The starting design is a nanobody (VHH) directed at a Dethiosulfovibrio protein containing a ribosomal protein eL8/eL30/eS12/Gadd45 domain. All structures and outcomes here are computed rather than measured, and a real binder may behave differently.

Target sequence: MNVAELTEGRRFVGFKQVRRELLRGNVRKVFIAADADVLMIQEITHICSERGVPVETVDSMASLGRACVIDRGAATAALQRDDRC

Starting nanobody: QVQLQESGGGLVQAGGSLRLSCAASERTSNIHQVGWFRQAPGREREFLAQISWSNGRPYYAESVKDRTTISRDNAKNTVYLEMNNLNADDTGIYFCAALVNVPGPPILYDLYWGQGTQVTVSS

The two are predicted to dock like this:
Amino acid sequence: MNVAELTEGRRFVGFKQVRRELLRGNVRKVFIAADADVLMIQEITHICSERGVPVETVDSMASLGRACVIDRGAATAALQRDDRC
Amino acid sequence: QVQLQESGGGLVQAGGSLRLSCAASERTSNIHQVGWFRQAPGREREFLAQISWSNGRPYYAESVKDRTTISRDNAKNTVYLEMNNLNADDTGIYFCAALVNVPGPPILYDLYWGQGTQVTVSS
Repeated sequence: MNVAELTEGRRFVGFKQVRRELLRGNVRKVFIAADADVLMIQEITHICSERGVPVETVDSMASLGRACVIDRGAATAALQRDDRC
Repeated sequence: QVQLQESGGGLVQAGGSLRLSCAASERTSNIHQVGWFRQAPGREREFLAQISWSNGRPYYAESVKDRTTISRDNAKNTVYLEMNNLNADDTGIYFCAALVNVPGPPILYDLYWGQGTQVTVSS
């Protein structure tokens, strides 16, 4: 897992924001916490598979929250595409 | 395909307790998490609790956490839901669901549902 990617460029944190930006085609990579909500994990991984967006798993919501530099856990996060068409 | 079978439902007196079982078979090595949900007549399916298959770490819905326990018996591939102090609002169909890792280059999870077991709470 390369957490440095979460500190570079614009990112999205949280299920609603990640899903929205995935559906807009604005995401180049998604991170999910292995202990997150089962419905979220199922939905996000299916959207990513359909759209060809790579997914990386992180051990826990606590670990992903730290990687995102926030003061609580994160179920999912995503990296914005730079300029893609 | 993973197969899930709930059991332990039935008629329970108000103030009593329930203990439901969710037995998993077939491709159980790919199970990531198991959750319990319920659905009362005319209402949407409600999340109750989930448990990590590998390390047993539970997570509970706030509305039921004070009277609910989820647990796993590693040897039997079975997840249990215990709930105390039942009332009429707990009547409904209880479902377990398994979040399963689909092997392959893309990381993908599928959610498989059991058939459900009816719990009816009488006064």

Residues are numbered sequentially along each chain, without an antibody numbering scheme. The nanobody sits mainly against a target helix that presents V38, L39, I41, Q42, T45 and H46. CDR3 covers this helix with L99 and the stretch from L108 to L111, and reaches neighbouring target strands through I107 and Y109. At the start of the helix, H32 and Q33 of CDR1 and Q50 of CDR2 hydrogen-bond to the target's backbone, while framework residue F37 rests against the target's V38 and L39.

Each mutant is built on the best design so far, called the template, and compared with it. The starting design is the first template.

## Mutant 1: L99→S/D110→V

If we introduce L99→S/D110→V, the prediction is much looser binding. Both positions are in CDR3. In the template, L99 lies against the target's V38, I41 and Q42, and D110 hydrogen-bonds to the target's H46. Serine offers little nonpolar surface, and the valine side chain cannot form a hydrogen bond. The mutant has no reliable modelled pose, and either replacement or both could be responsible. Neither is kept.

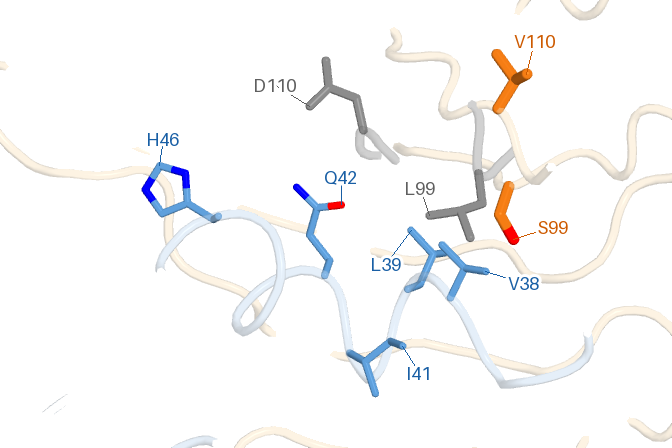
L99→S/D110→V near the target's V38, I41, Q42 and H46, with old side chains in gray, new ones in orange and target residues in blue, as in every close-up. The close-ups each come from a single predicted structure, whose polar contacts are dashed; the discussion ignores those that don't recur across predictions.

## Mutant 2: L108→G

L108→G is a large predicted loss for binding. This CDR3 leucine covers the target's T45 and H46, further along the helix. Glycine removes the side chain and gives the backbone more freedom, so it plausibly costs both packing and loop definition. No dependable pose emerges, and the leucine stays.

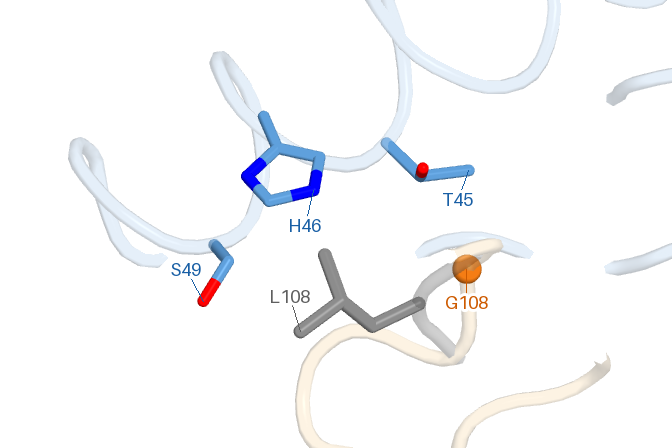
L108→G, overlaid on the template's pose, beside the target's T45, H46 and S49.

## Mutant 3: L111→M

In the model, L111→M seems to hurt binding badly. L111, late in CDR3, touches the target's V38 and Q42. Methionine is similarly hydrophobic but longer, unbranched and more flexible, and with it the nanobody cannot be placed with confidence. The site may depend on leucine's shape as well as its nonpolar character. The template is unchanged.

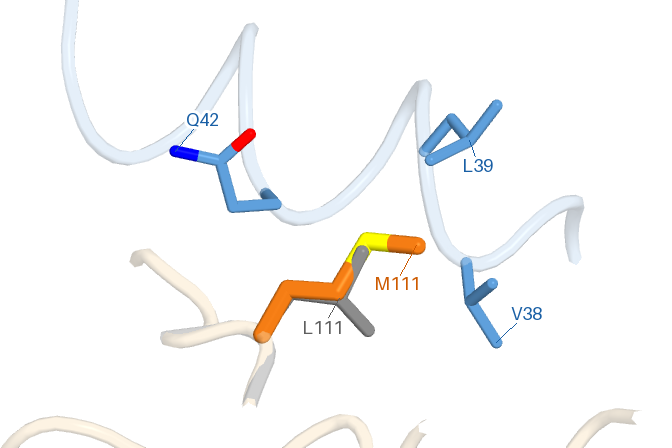
L111→M, superimposed on the template's pose, with the target's V38, L39 and Q42.

## Mutant 4: H32→F

The H32→F mutant's affinity for the target is estimated to be lower than the template's. H32 in CDR1 both rests on the target's A34 and hydrogen-bonds to its backbone. Phenylalanine keeps a flat ring but lacks the nitrogens needed for that bond, which is a likely cause of the decline. The mutant's pose is uncertain, so we cannot tell whether the packing survives. Histidine is retained.

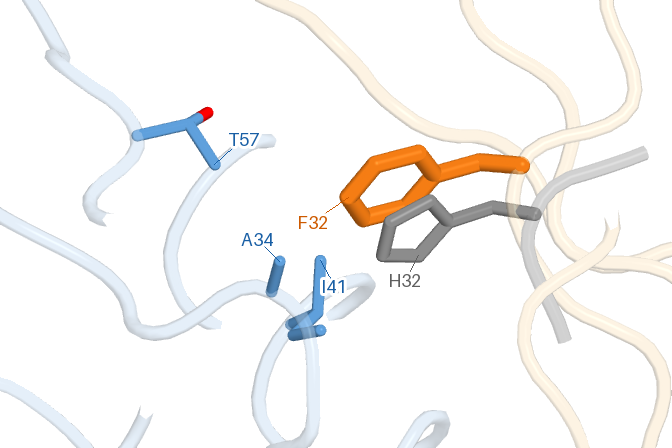
H32→F with the target's A34, I41 and T57.

## Mutant 5: L108→V

In silico, the L108→V mutant's affinity declines relative to the template, though less steeply than with glycine. Valine is a carbon shorter than leucine and may not reach across the target's T45 and H46. Without a trustworthy pose this remains an inference, but both replacements fit the idea that less side chain here means less coverage of the helix. L108 remains.

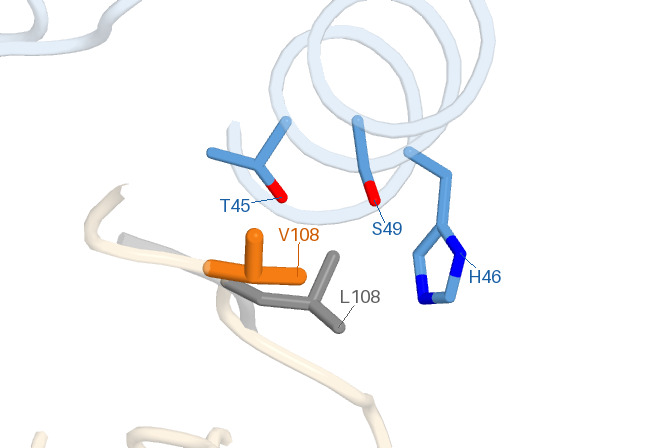
L108→V next to the target's T45, H46 and S49.

## Mutant 6: D110→T

With D110→T alone, we expect looser binding. The aspartate's carboxylate hydrogen-bonds to the target's H46. Threonine can form hydrogen bonds too, but it is neutral and has a shorter reach, so it may be a poor partner for that histidine. The model settles on no clear pose, and the replacement is dropped.

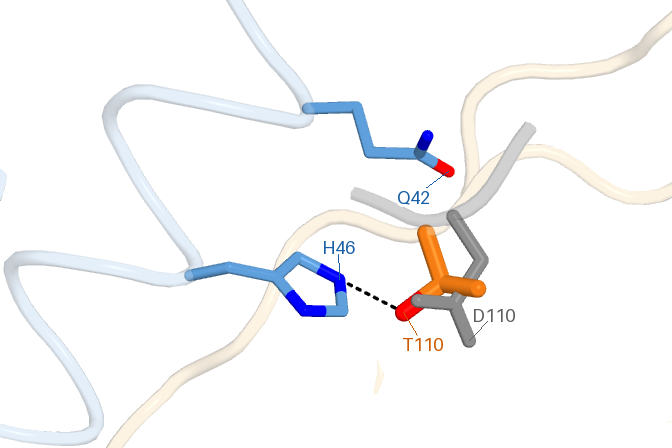
D110→T near the target's Q42 and H46.

## Mutant 7: Q33→W

Q33→W is a large computed loss for binding. Q33 in CDR1 hydrogen-bonds to the backbone of the target's A34 and leans on V38, where the target's loop turns into the helix. Tryptophan puts a broad, rigid ring system into this corner, and crowding is a reasonable explanation. The mutant has no convincing pose and is set aside.

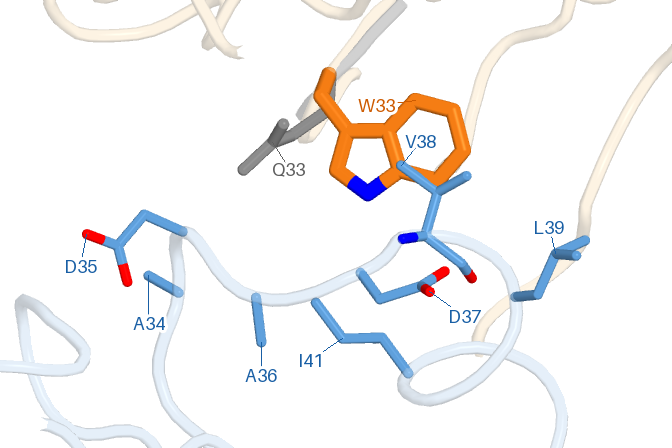
Q33→W, laid over the template's pose, with the target's A34 to L39 and I41.

## Mutant 8: D110→Y

D110→Y seems to hurt predicted binding severely. Like threonine, tyrosine trades the carboxylate that meets the target's H46 for a neutral hydroxyl, but it also adds a large ring. That extra bulk may explain the steeper decline, although there is no reliable pose in which to check for a clash. D110 stays.

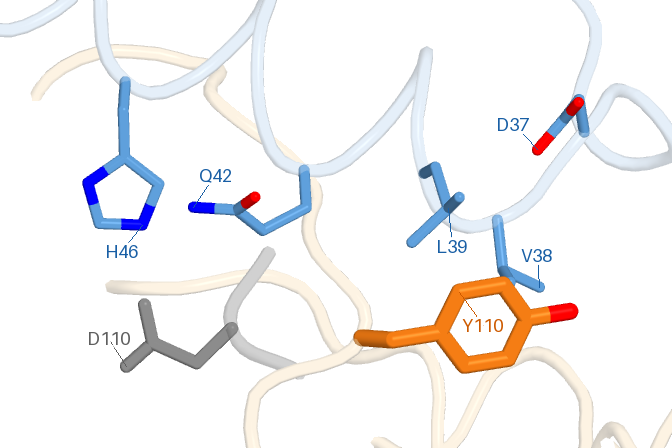
D110→Y, overlaid on the template's pose, with the target's D37, V38, L39, Q42 and H46.

## Mutant 9: Q33→V

The Q33→V mutant's affinity is estimated to be far below the template's. Valine is much smaller than tryptophan, so overall size cannot be the whole story. It cannot make glutamine's side-chain bond to the target's A34, and it branches right next to the backbone, which could disturb CDR1 or the fit against the target's V38. The pose is too uncertain to separate these possibilities, and the template stands.

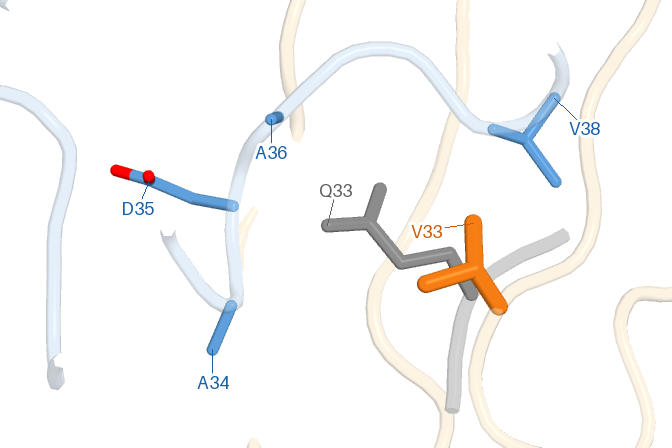
Q33→V beside the target's A34, D35, A36 and V38.

## Mutant 10: I107→Y

In silico, the I107→Y mutant's affinity falls far below the template's. I107 in CDR3 sits off the helix, against V55 and E56 of a target strand. Tyrosine is longer, flatter and polar at its tip, and may not fit where the compact isoleucine does. No credible pose is found, so isoleucine is kept.

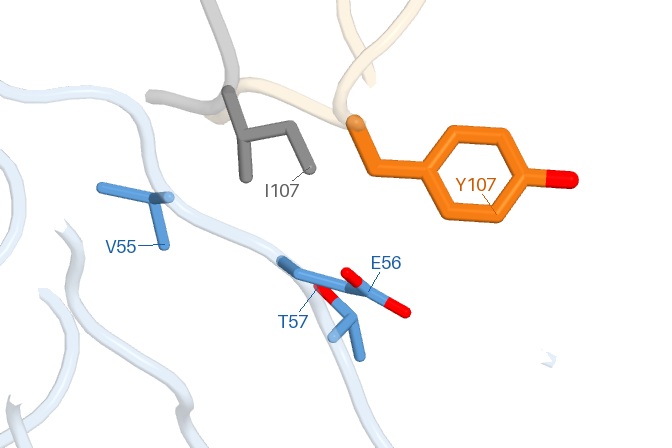
I107→Y by the target's V55, E56 and T57.

## Mutant 11: P106→H

If we introduce P106→H, the model points to tighter binding. Neither proline nor histidine at this CDR3 position makes a lasting contact with the target, so the contacts do not explain the gain. Removing proline's backbone constraint might help the neighbouring I107 and L108 settle, but that is conjecture. This mutant becomes the template.

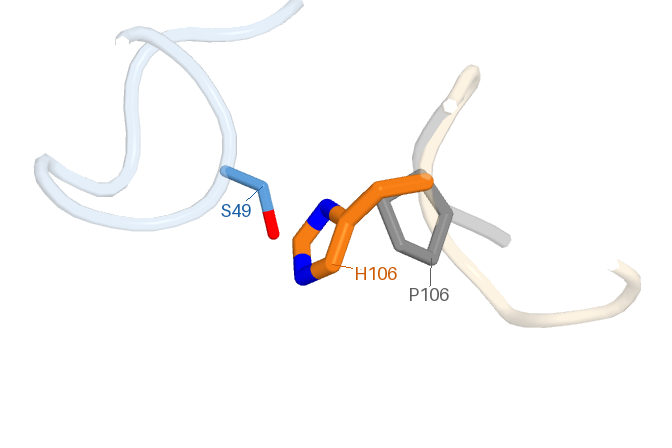
P106→H with the target's S49.

## Mutant 12: Q33→A/N101→E

Q33→A/N101→E is a predicted gain for binding. In CDR1, alanine gives up the hydrogen bond to the target's A34 and only grazes V38. In CDR3, position 101 has no persistent target contact as either asparagine or glutamate. The contacts therefore do not account for the gain, and neither replacement can be credited alone.

The result does show that the Q33 bond is dispensable in this setting. Tryptophan and valine may have suffered more from bulk or branching than from losing it. Both replacements join P106→H in the template.

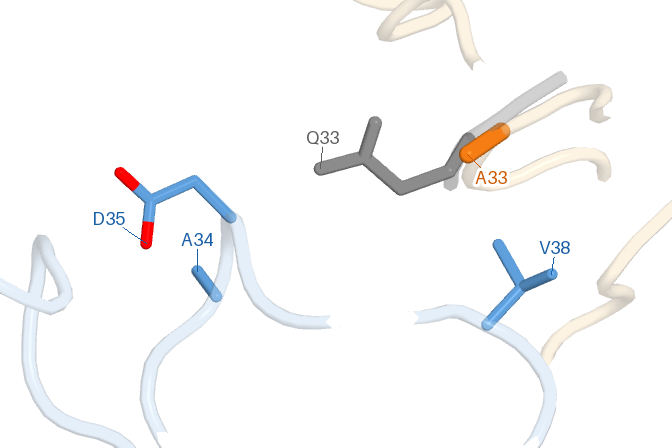
Q33→A near the target's A34, D35 and V38.

## Mutant 13: Y109→H

Y109→H seems to hurt binding greatly in the model. In the current template, Y109 of CDR3 rests on the target's I41 and forms backbone hydrogen bonds with T45 and H46. Histidine keeps all of these contacts, so no lost interaction explains the drop. Its smaller, more polar ring may simply be a poorer match for the nonpolar surface around I41. It is not carried forward.

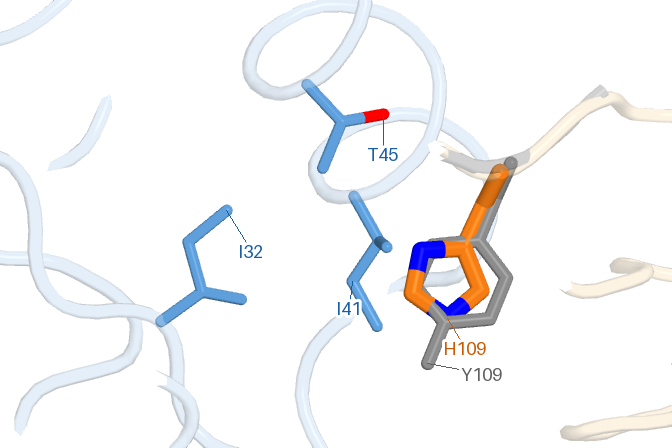
Y109→H with the target's I32, I41 and T45.

## Mutant 14: L99→I

The L99→I mutant's affinity is estimated to be much lower than the template's. Isoleucine has the same atoms as leucine, with the branch moved closer to the backbone, yet the mutant has no well-defined pose. This suggests that the surface formed by the target's V38, I41 and Q42, or the base of CDR3 itself, is selective about shape. L99 is retained.

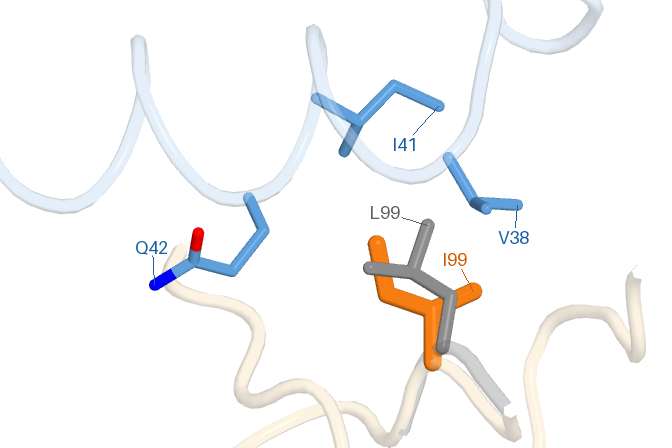
L99→I against the target's V38, I41 and Q42.

## Mutant 15: Y109→F

In silico, the Y109→F mutant's affinity improves over the template. Phenylalanine preserves the contact with the target's I41 and the backbone bonds to T45 and H46, and it now packs against T45 as well. The only chemical difference is the missing hydroxyl. Together with the histidine result, this suggests that the site prefers a wholly nonpolar ring. F109 enters the template.

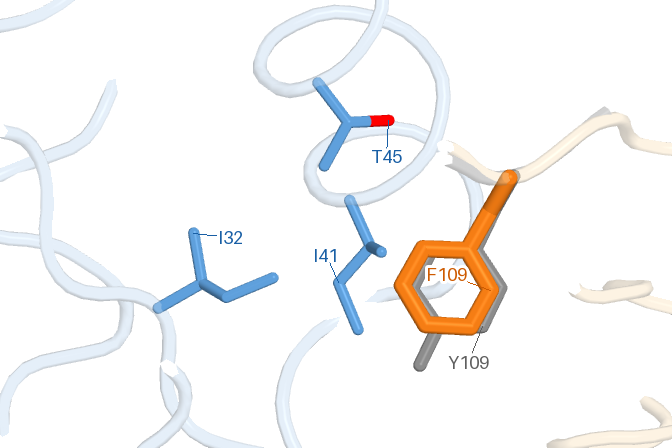
Y109→F with the target's I32, I41 and T45.

## Mutant 16: L99→F/D110→S

With L99→F/D110→S, we expect much looser binding. Phenylalanine brings a larger ring to leucine's place on the target's V38, I41 and Q42, while serine removes the carboxylate that bonds to H46. The pose becomes unreliable. Single replacements at each position have already scored as predicted losses, so both could contribute. Neither is adopted.

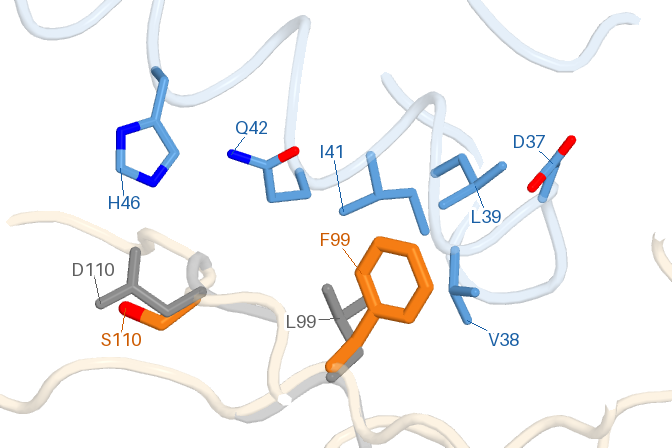
L99→F/D110→S, superimposed on the template's pose, with the target's D37, V38, L39, I41, Q42 and H46.

## Mutant 17: Q50→I/F109→Q

Q50→I/F109→Q is a large modelled loss for binding. Q50 in CDR2 hydrogen-bonds to the backbone of the target's A36 and V38, which an isoleucine side chain cannot do. Glutamine at 109 puts a polar amide where the ring lay on the target's I41 and T45. Each replacement plausibly mismatches its site, but the mutant yields no firm pose and their effects cannot be separated. The template keeps Q50 and F109.

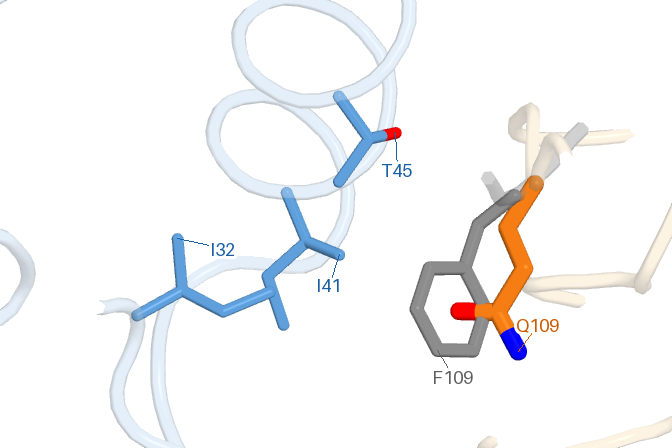
F109→Q, laid over the template's pose, with the target's I32, I41 and T45.

## The resulting design

The best design overall is mutant 15, which carries Q33→A/N101→E/P106→H/Y109→F.

Final nanobody: QVQLQESGGGLVQAGGSLRLSCAASERTSNIHAVGWFRQAPGREREFLAQISWSNGRPYYAESVKDRTTISRDNAKNTVYLEMNNLNADDTGIYFCAALVEVPGPHILFDLYWGQGTQVTVSS

Its predicted binding is far better than the starting design's, though the modelled interface is only moderately certain. Most original contacts persist. I107 now lies on the target's V55 and T57, Y59 of CDR2 meets the target's M61, and both L111 and framework residue W113 touch the target's L39. These shifts cannot be assigned to any one replacement.

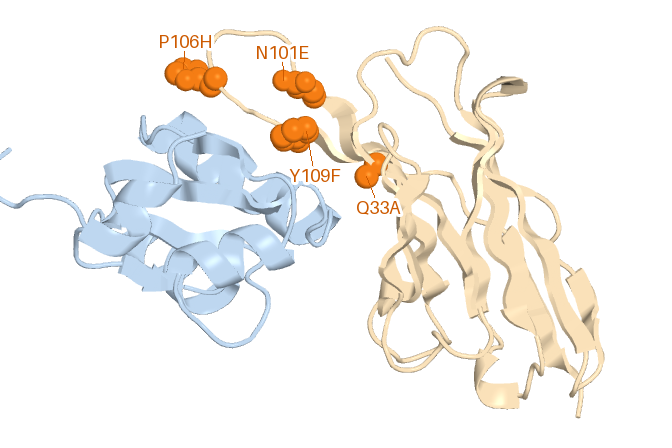
The whole final complex, with the target in pale blue, the nanobody in pale orange and the side chains that differ from the start as orange spheres.

## What the target wants

The predictions favor closely fitted nonpolar side chains along the target helix from V38 to H46. On the nanobody, that means leucine at 99, 108 and 111, and phenylalanine at 109 over the target's I41 and T45. Isoleucine at 107 is preferred to tyrosine on the adjacent strand.

They also favor keeping the polar partners: D110 for the target's H46, and H32 for the backbone of A34. Q50 looks worth keeping for the backbone of A36 and V38, although it is never replaced alone. Alanine at 33 is supported only together with E101, and H106 helps predicted binding without a steady contact.

The replacements to avoid, on these predictions, are tryptophan or valine at 33, a shorter side chain at 108, a polar one at 109 and a neutral one at 110. Even conservative swaps such as L99→I and L111→M are expected to cost a great deal, so this helix appears to need the matching shape as well as hydrophobicity.